# Substitutions in a nanobody against a Rhodanobacteraceae monooxygenase

The target is antibiotic biosynthesis monooxygenase from Rhodanobacteraceae.

Target sequence: MATALSVSPALSVFRIDRFTVPEKALGRFVAQLRQTQQALDLLPGCLQNLVLTQPAVEGAYGVMTVVEWADEDAFVEARAVMRRTYDEVSFDPMAFMTELGVTADMGTYHRLIGM

Starting nanobody, numbered sequentially along the chain: QVQLVESGGGLVQAGGSLRLSCAASGRTFSLSDMGWFRQAQGKEREFVATIYLSVGRAYYTNSVKGRFTISRDDATNTVYLQMNSLKPEDTAIYYCAAQRNNSWFILDSESDASYWGQGTQVTVSS

All structures here are computer models, and every binding outcome is predicted from them rather than measured.

## Design 1: p.Ser54Arg

The binder's Ser54, in CDR2, hydrogen-bonds to Glu72 on a target helix. With arginine in its place, computed binding goes up sharply. Arg54 lies against Glu72, forms a salt bridge with it and hydrogen-bonds to target His110. Greater reach and positive charge probably both help. This design becomes the template for further substitutions.

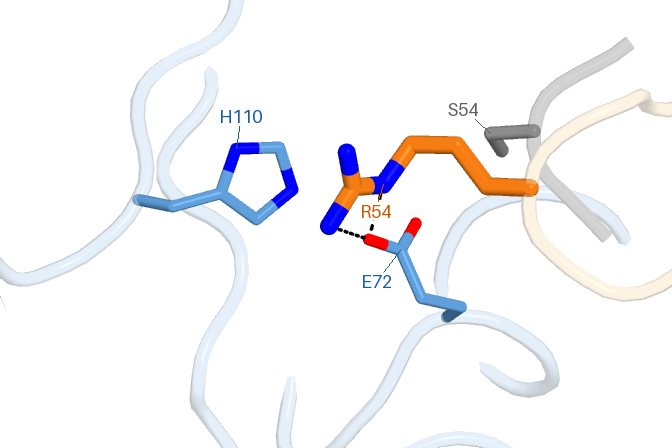
Position 54 in p.Ser54Arg, with the old side chain gray, the new one orange, and target Glu72 and His110 blue. The close-ups each come from a single predicted structure, whose polar contacts are dashed; only those that persist from model to model count as bonds in the text.

## Design 2: p.Tyr59Phe, p.Asn101Asp, p.Ser111Lys

In CDR2, Tyr59 rests on target Val76 and Ala80 and hydrogen-bonds to Glu77. In CDR3, Asn101 grazes the target's Met106–Thr108 strand, while Ser111 has no lasting contact.

Computed binding goes up, and the template takes all three substitutions. Phe59 gives up the hydrogen bond but keeps the nonpolar contacts. Asp101 hydrogen-bonds to the backbone and side chain of target Thr108, and Lys111 pairs with target Asp92. Either new link could contribute.

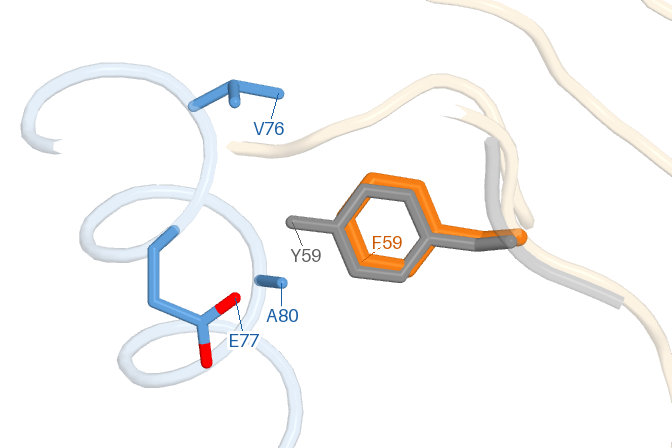
The p.Tyr59Phe site with target Val76, Glu77 and Ala80.

## Design 3: p.Tyr52Val, p.Val55Tyr, p.Phe105Tyr

CDR2's Tyr52 covers target Glu72, Phe75 and Val76 and hydrogen-bonds to Glu72, which Val55 also touches. CDR3's Phe105 sits among target Met82, Arg83, Tyr86 and Pro93, with a backbone hydrogen bond to Arg79.

Computed binding goes down steeply, and the template stays. The model cannot place this binder reliably. Losing the ring at 52, crowding position 55 or adding a hydroxyl at 105 could each be responsible.

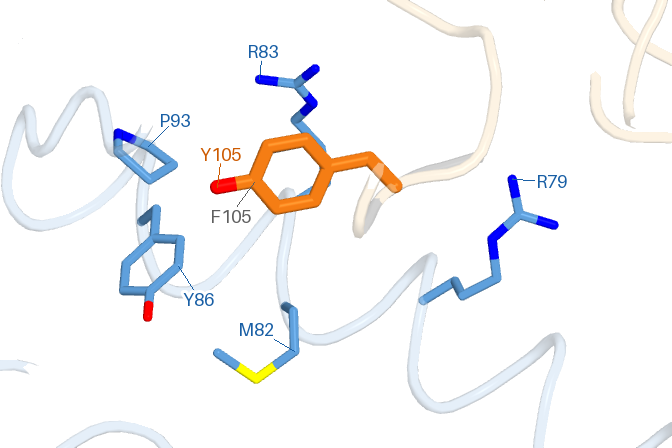
The p.Phe105Tyr site with target Arg79, Met82, Arg83, Tyr86 and Pro93.

## Design 4: p.Asp108Leu

Asp108 in CDR3 lies against target Arg83 and forms a salt bridge with it. Leucine brings a large drop in computed binding and is not kept. It touches target Ala80 and Arg83, and binder Ile106 gains contact with Val76, but these nonpolar contacts apparently cannot replace the charge pair.

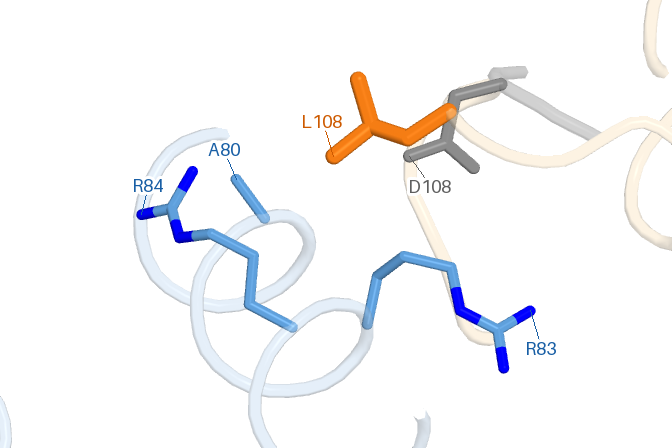
The p.Asp108Leu site with target Ala80, Arg83 and Arg84.

## Design 5: p.Phe29Ser, p.Ser32Ile, p.Ser114His

Neither Phe29 in CDR1 nor Ser114 in CDR3 contacts the target consistently, and CDR1's Ser32 only brushes target Arg79. Together, the substitutions send computed binding up, giving a new template.

Ile32 skims target Phe75 and Arg79, while Ser29 and His114 stay uninvolved. Binder Asn102 now lies against target Met106 and hydrogen-bonds to its backbone. Arg54 trades its Glu72 salt bridge and His110 bond for a hydrogen bond to Thr108, and Trp104 loses one to target Asp17. The benefit may be indirect, through loop positioning.

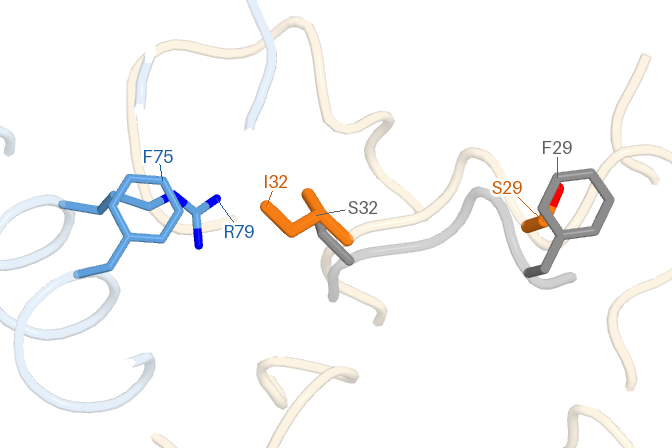
The p.Ser32Ile and p.Phe29Ser sites with target Phe75 and Arg79.

## Design 6: p.Ile32Lys, p.Asp101Thr, p.Phe105Leu

The binder's Ile32 is near target Arg79, Asp101 holds the strand at Gly107 and Thr108, and Phe105 occupies the patch around Met82 and Tyr86. Computed binding goes far down, so the template is unchanged. No dependable complex emerges. Lysine might repel Arg79, and the other substitutions might loosen CDR3.

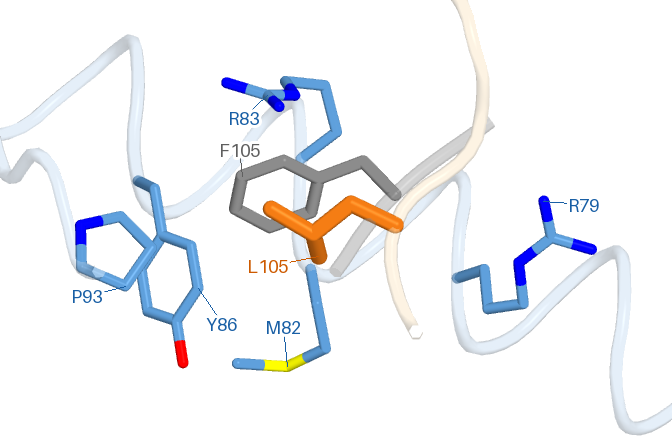
The p.Phe105Leu site with target Arg79, Met82, Arg83, Tyr86 and Pro93.

## Design 7: p.Ile32Ser, p.Asp101Lys, p.Ile106Tyr

Alongside the marginal Ile32 and the strand-binding Asp101, this design changes CDR3's Ile106, which rests on target Arg79 and Ala80. The set is dropped after computed binding goes down heavily. The binder's position is uncertain, but lysine cannot accept hydrogen bonds as aspartate does, and tyrosine may be too bulky against the helix.

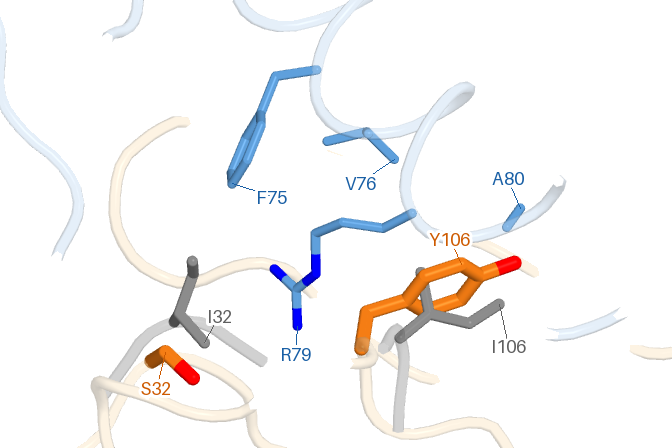
The p.Ile106Tyr and p.Ile32Ser sites with target Phe75, Val76, Arg79 and Ala80.

## Design 8: p.Gln99Glu

Gln99 in CDR3 hydrogen-bonds to target Arg79. With glutamate, computed binding holds about level, and the template keeps glutamine. The hydrogen bond becomes a salt bridge, and Ile32 settles against Arg79. Since binder Asp33 already pairs with that arginine, further negative charge may add little.

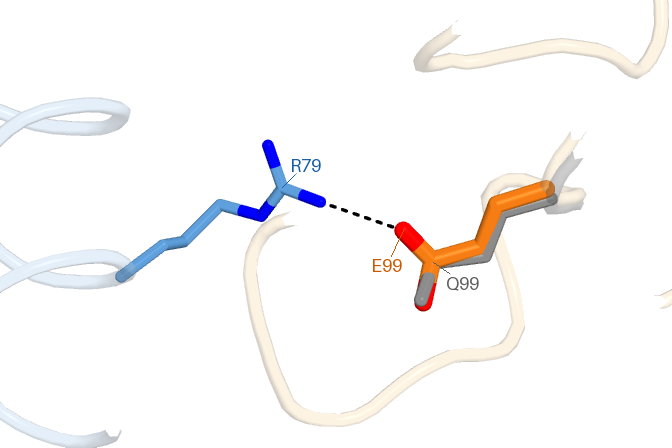
The p.Gln99Glu site with target Arg79.

## Design 9: p.Ile32Thr, p.Phe105Glu, p.Lys111Ile

In the template, Ile32 lightly meets target Phe75 and Arg79, Phe105 lies in its largely nonpolar patch, and Lys111 pairs with target Asp92. Down goes computed binding, by a wide margin, and nothing is retained. Without a trustworthy arrangement to inspect, the likely costs are a charge in place of the ring and a lost salt bridge.

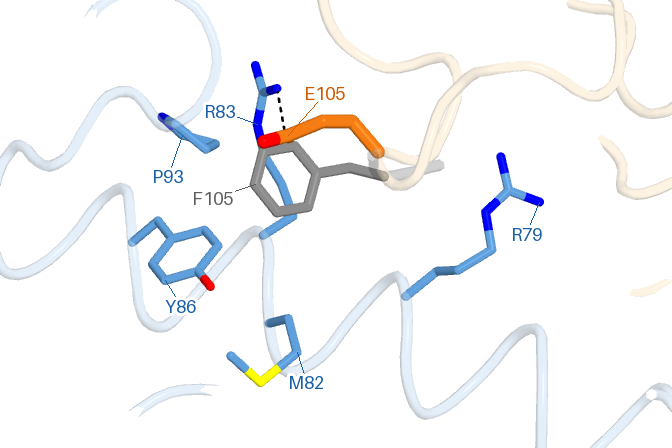
The p.Phe105Glu site with target Arg79, Met82, Arg83, Tyr86 and Pro93.

## Design 10: p.Asp33Glu, p.Arg57Asn, p.Ser103Asp

CDR1's Asp33 forms a salt bridge with target Arg79. CDR2's Arg57 forms one with Glu77 and touches Val76, while the backbone of CDR3's Ser103 hydrogen-bonds to target Arg15.

Computed binding goes down markedly, leaving the template in place. Glu33 and Asp103 preserve the old contacts, but Asn57 keeps only Val76. Binder Arg54 and Asn102 lose their hydrogen bonds to the strand, although Arg54 pairs with Glu72 again. Both the missing Glu77 bridge and the looser strand contact may matter.

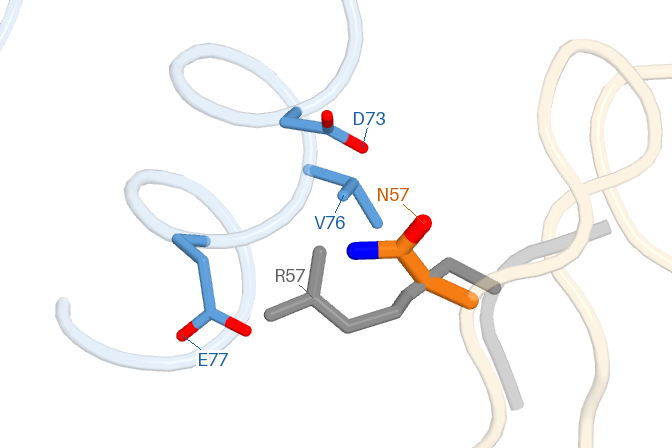
The p.Arg57Asn site with target Asp73, Val76 and Glu77.

## Design 11: p.Tyr52Leu, p.Val55Leu, p.Ser109Gly

The binder's Tyr52 and Val55 meet the helix around target Glu72, and Ser109 in CDR3 just reaches Arg83. This combination takes computed binding far down and is discarded. The model settles on no clear placement. As in design 3, the ring and hydroxyl of Tyr52 are gone, a plausible cause that neither design isolates.

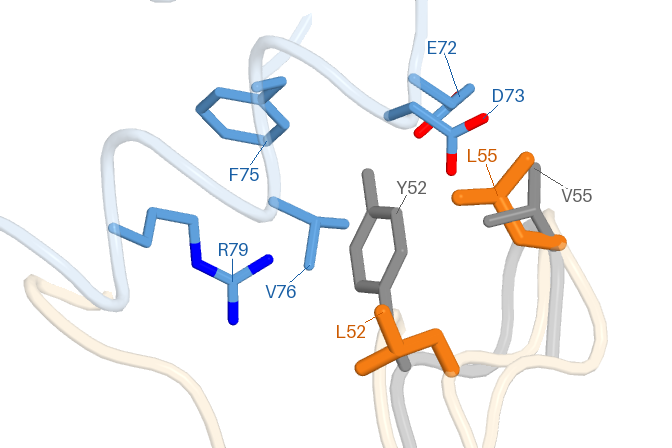
The p.Tyr52Leu and p.Val55Leu sites with target Glu72, Asp73, Phe75, Val76 and Arg79.

## Design 12: p.Phe105Val

Here the only change is to binder Phe105, whose ring spans target Met82, Arg83, Tyr86 and Pro93. Computed binding goes down, so phenylalanine stays. Valine keeps the backbone bond to Arg79 and most of the patch, but misses Pro93. Binder Trp104 picks up Tyr86, while Asn102 and Arg54 release the strand. A small hydrophobic group seems to fill this space incompletely.

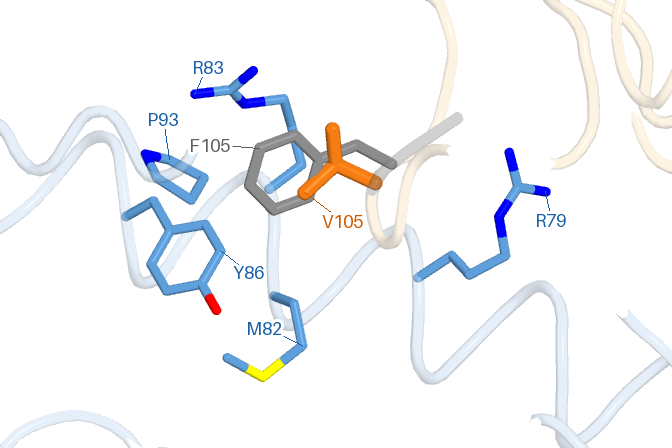
The p.Phe105Val site with target Arg79, Met82, Arg83, Tyr86 and Pro93.

## Design 13: p.Phe59Met, p.Asp101Tyr, p.Asn102Leu

The binder's Phe59 covers target Val76 and Ala80, while Asp101 and Asn102 hydrogen-bond to the strand at Thr108 and Met106. With computed binding going down severely, the template stands. The modeled complex is too uncertain to read, though replacing both small polar residues with bulkier ones could disrupt the strand contact.

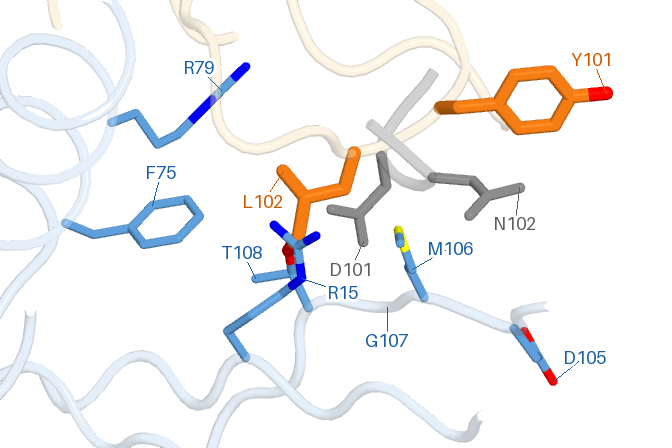
The p.Asn102Leu and p.Asp101Tyr sites with target Arg15, Phe75, Arg79 and Asp105 through Thr108.

## Design 14: p.Phe105Glu

This substitution from design 9 now appears alone, replacing the binder's ring between target Met82, Arg83, Tyr86 and Pro93. Computed binding goes down a long way, further than with valine, and glutamate is rejected.

Glu105 gains a salt bridge with Arg83 but abandons Met82, Tyr86 and Pro93. Binder Trp104 shifts from target Phe19 toward Arg15, Leu40 and Trp69, and Asn102 leaves Met106. The ring probably both covers nonpolar surface and steadies its neighbors. This change could by itself account for design 9.

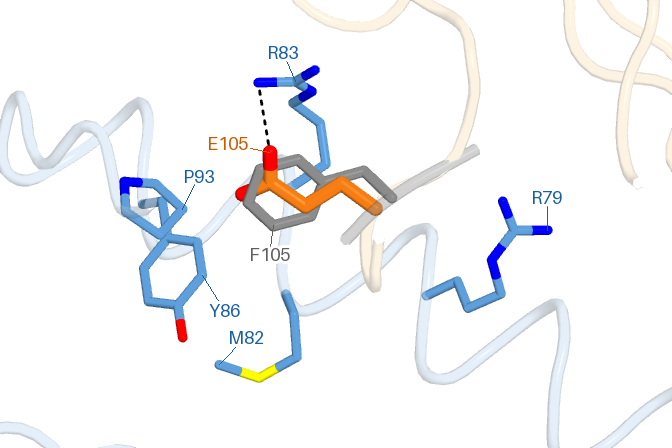
The p.Phe105Glu site with target Arg79, Met82, Arg83, Tyr86 and Pro93.

## Design 15: p.Ile32Ser, p.Asp101Lys, p.Ile106Thr

As in design 7, the binder residues replaced are Ile32 near target Phe75, Asp101 at Thr108, and Ile106 on Arg79 and Ala80. The outcome is a large fall in computed binding, and the template remains.

Ser32 and Lys101 make no persistent contact, and Thr106 exchanges nonpolar contact for a hydrogen bond to the Ala80 backbone. Arg54 swings from Thr108 back to Glu72 and His110. Losing the hold on Thr108 is a likely contributor, and tyrosine's bulk need not be the explanation for design 7.

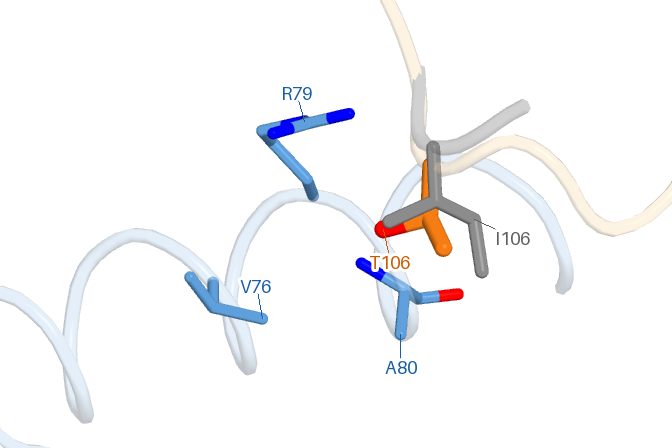
The p.Ile106Thr site with target Val76, Arg79 and Ala80.

## Design 16: p.Asp101Pro, p.Ile106Tyr, p.Asp112Ala

Within CDR3, Asp101 binds target Thr108, Ile106 leans on Arg79 and Ala80, and Asp112 forms a salt bridge with Arg83. Computed binding goes down drastically, and none of these is carried forward. No reliable docking is found. Proline may distort the loop, and alanine cannot pair with Arg83, but their shares are unknown.

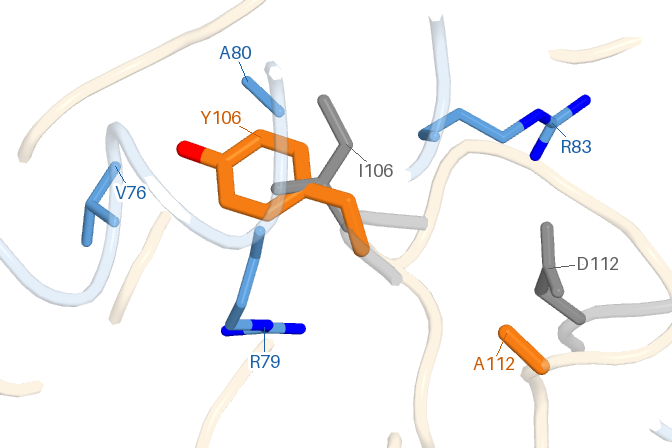
The p.Ile106Tyr and p.Asp112Ala sites with target Val76, Arg79, Ala80 and Arg83.

## Design 17: p.Ser103Asp

The binder's Ser103 contacts target Arg15 through its backbone. Aspartate alone sends computed binding down, so serine stays. The backbone bond survives, but no salt bridge forms, and Asn102 and Arg54 lose their strand contacts. The unpaired charge may unsettle the loop. The larger drop in design 10 suggests that its other substitutions add a cost.

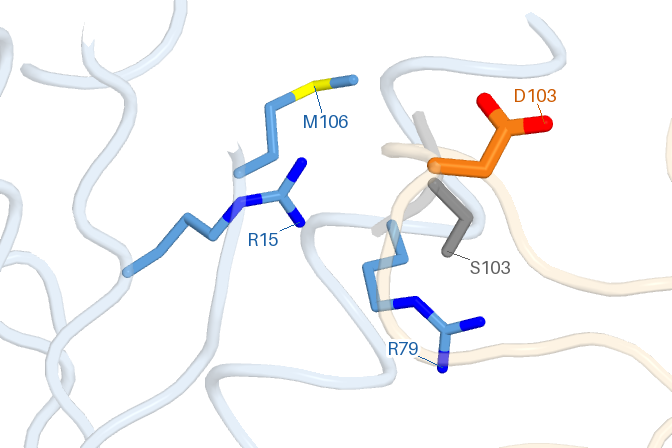
The p.Ser103Asp site with target Arg15, Arg79 and Met106.

## Design 18: p.Arg54Ser, p.Val55Leu, p.Ser109Asp

The binder's Arg54 spans target Glu72 and Thr108, Val55 touches Glu72, and Ser109 is at the fringe of Arg83. Computed binding goes down, and the template is kept. Ser54 hydrogen-bonds to Glu72 but no longer reaches Thr108. Leu55 adds contact with Asp73, while Asp109 forms no bridge to Arg83. Given design 1, losing the arginine is the likeliest cause.

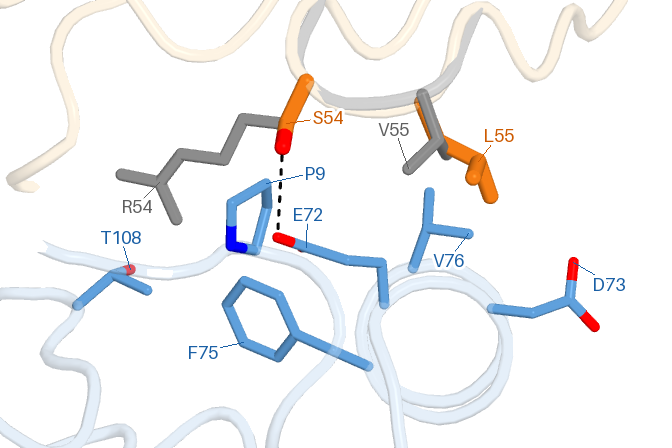
The p.Arg54Ser and p.Val55Leu sites with target Pro9, Glu72, Asp73, Phe75, Val76 and Thr108.

## The resulting nanobody

Design 5 ranks best overall, with a confidently modeled interface and computed binding far above the start. It carries p.Phe29Ser, p.Ser32Ile, p.Ser54Arg, p.Tyr59Phe, p.Asn101Asp, p.Ser111Lys and p.Ser114His.

Its sequence: QVQLVESGGGLVQAGGSLRLSCAASGRTSSLIDMGWFRQAQGKEREFVATIYLRVGRAFYTNSVKGRFTISRDDATNTVYLQMNSLKPEDTAIYYCAAQRDNSWFILDSEKDAHYWGQGTQVTVSS

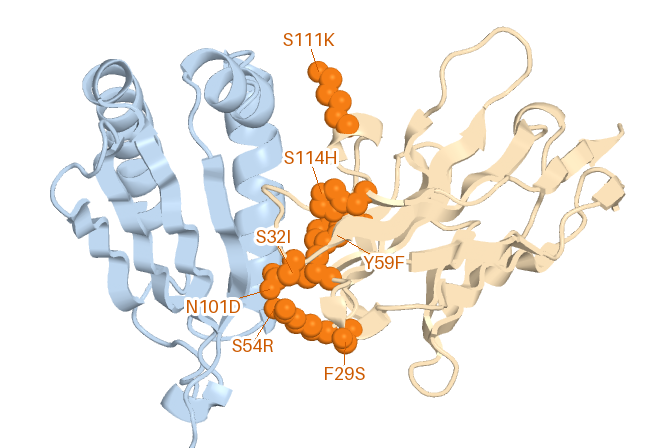
The whole final complex, with the target pale blue, the binder pale orange and the substituted side chains as orange spheres.

## What this target wants from a binder

The predictions favor large hydrophobic groups in CDR3. Phe105 covers target Met82, Tyr86 and Pro93, where valine and especially glutamate do less well. Trp104, never varied, lies against target Phe19, Pro93, Met97 and Met106.

Along the helix, they favor matching charges: Arg54 near target Glu72, Arg57 at Glu77, Asp33 at Arg79, and Asp108 and Asp112 at Arg83. Lys111 similarly meets the target's loop residue Asp92. Single substitutions support Arg54 and Asp108 most directly, while glutamine and glutamate serve about equally at 99.

Evidence from combined substitutions also favors keeping Tyr52, Phe59 and Ile106 against the helix, and the small polar Asp101 and Asn102 against the target's Met106–Thr108 strand.

The predictions argue against shrinking or charging the side chain at binder position 105, making 108 hydrophobic, or putting aspartate at 103. A new salt bridge alone does not ensure higher computed binding, particularly if it costs nonpolar contact or loosens the hold on the strand.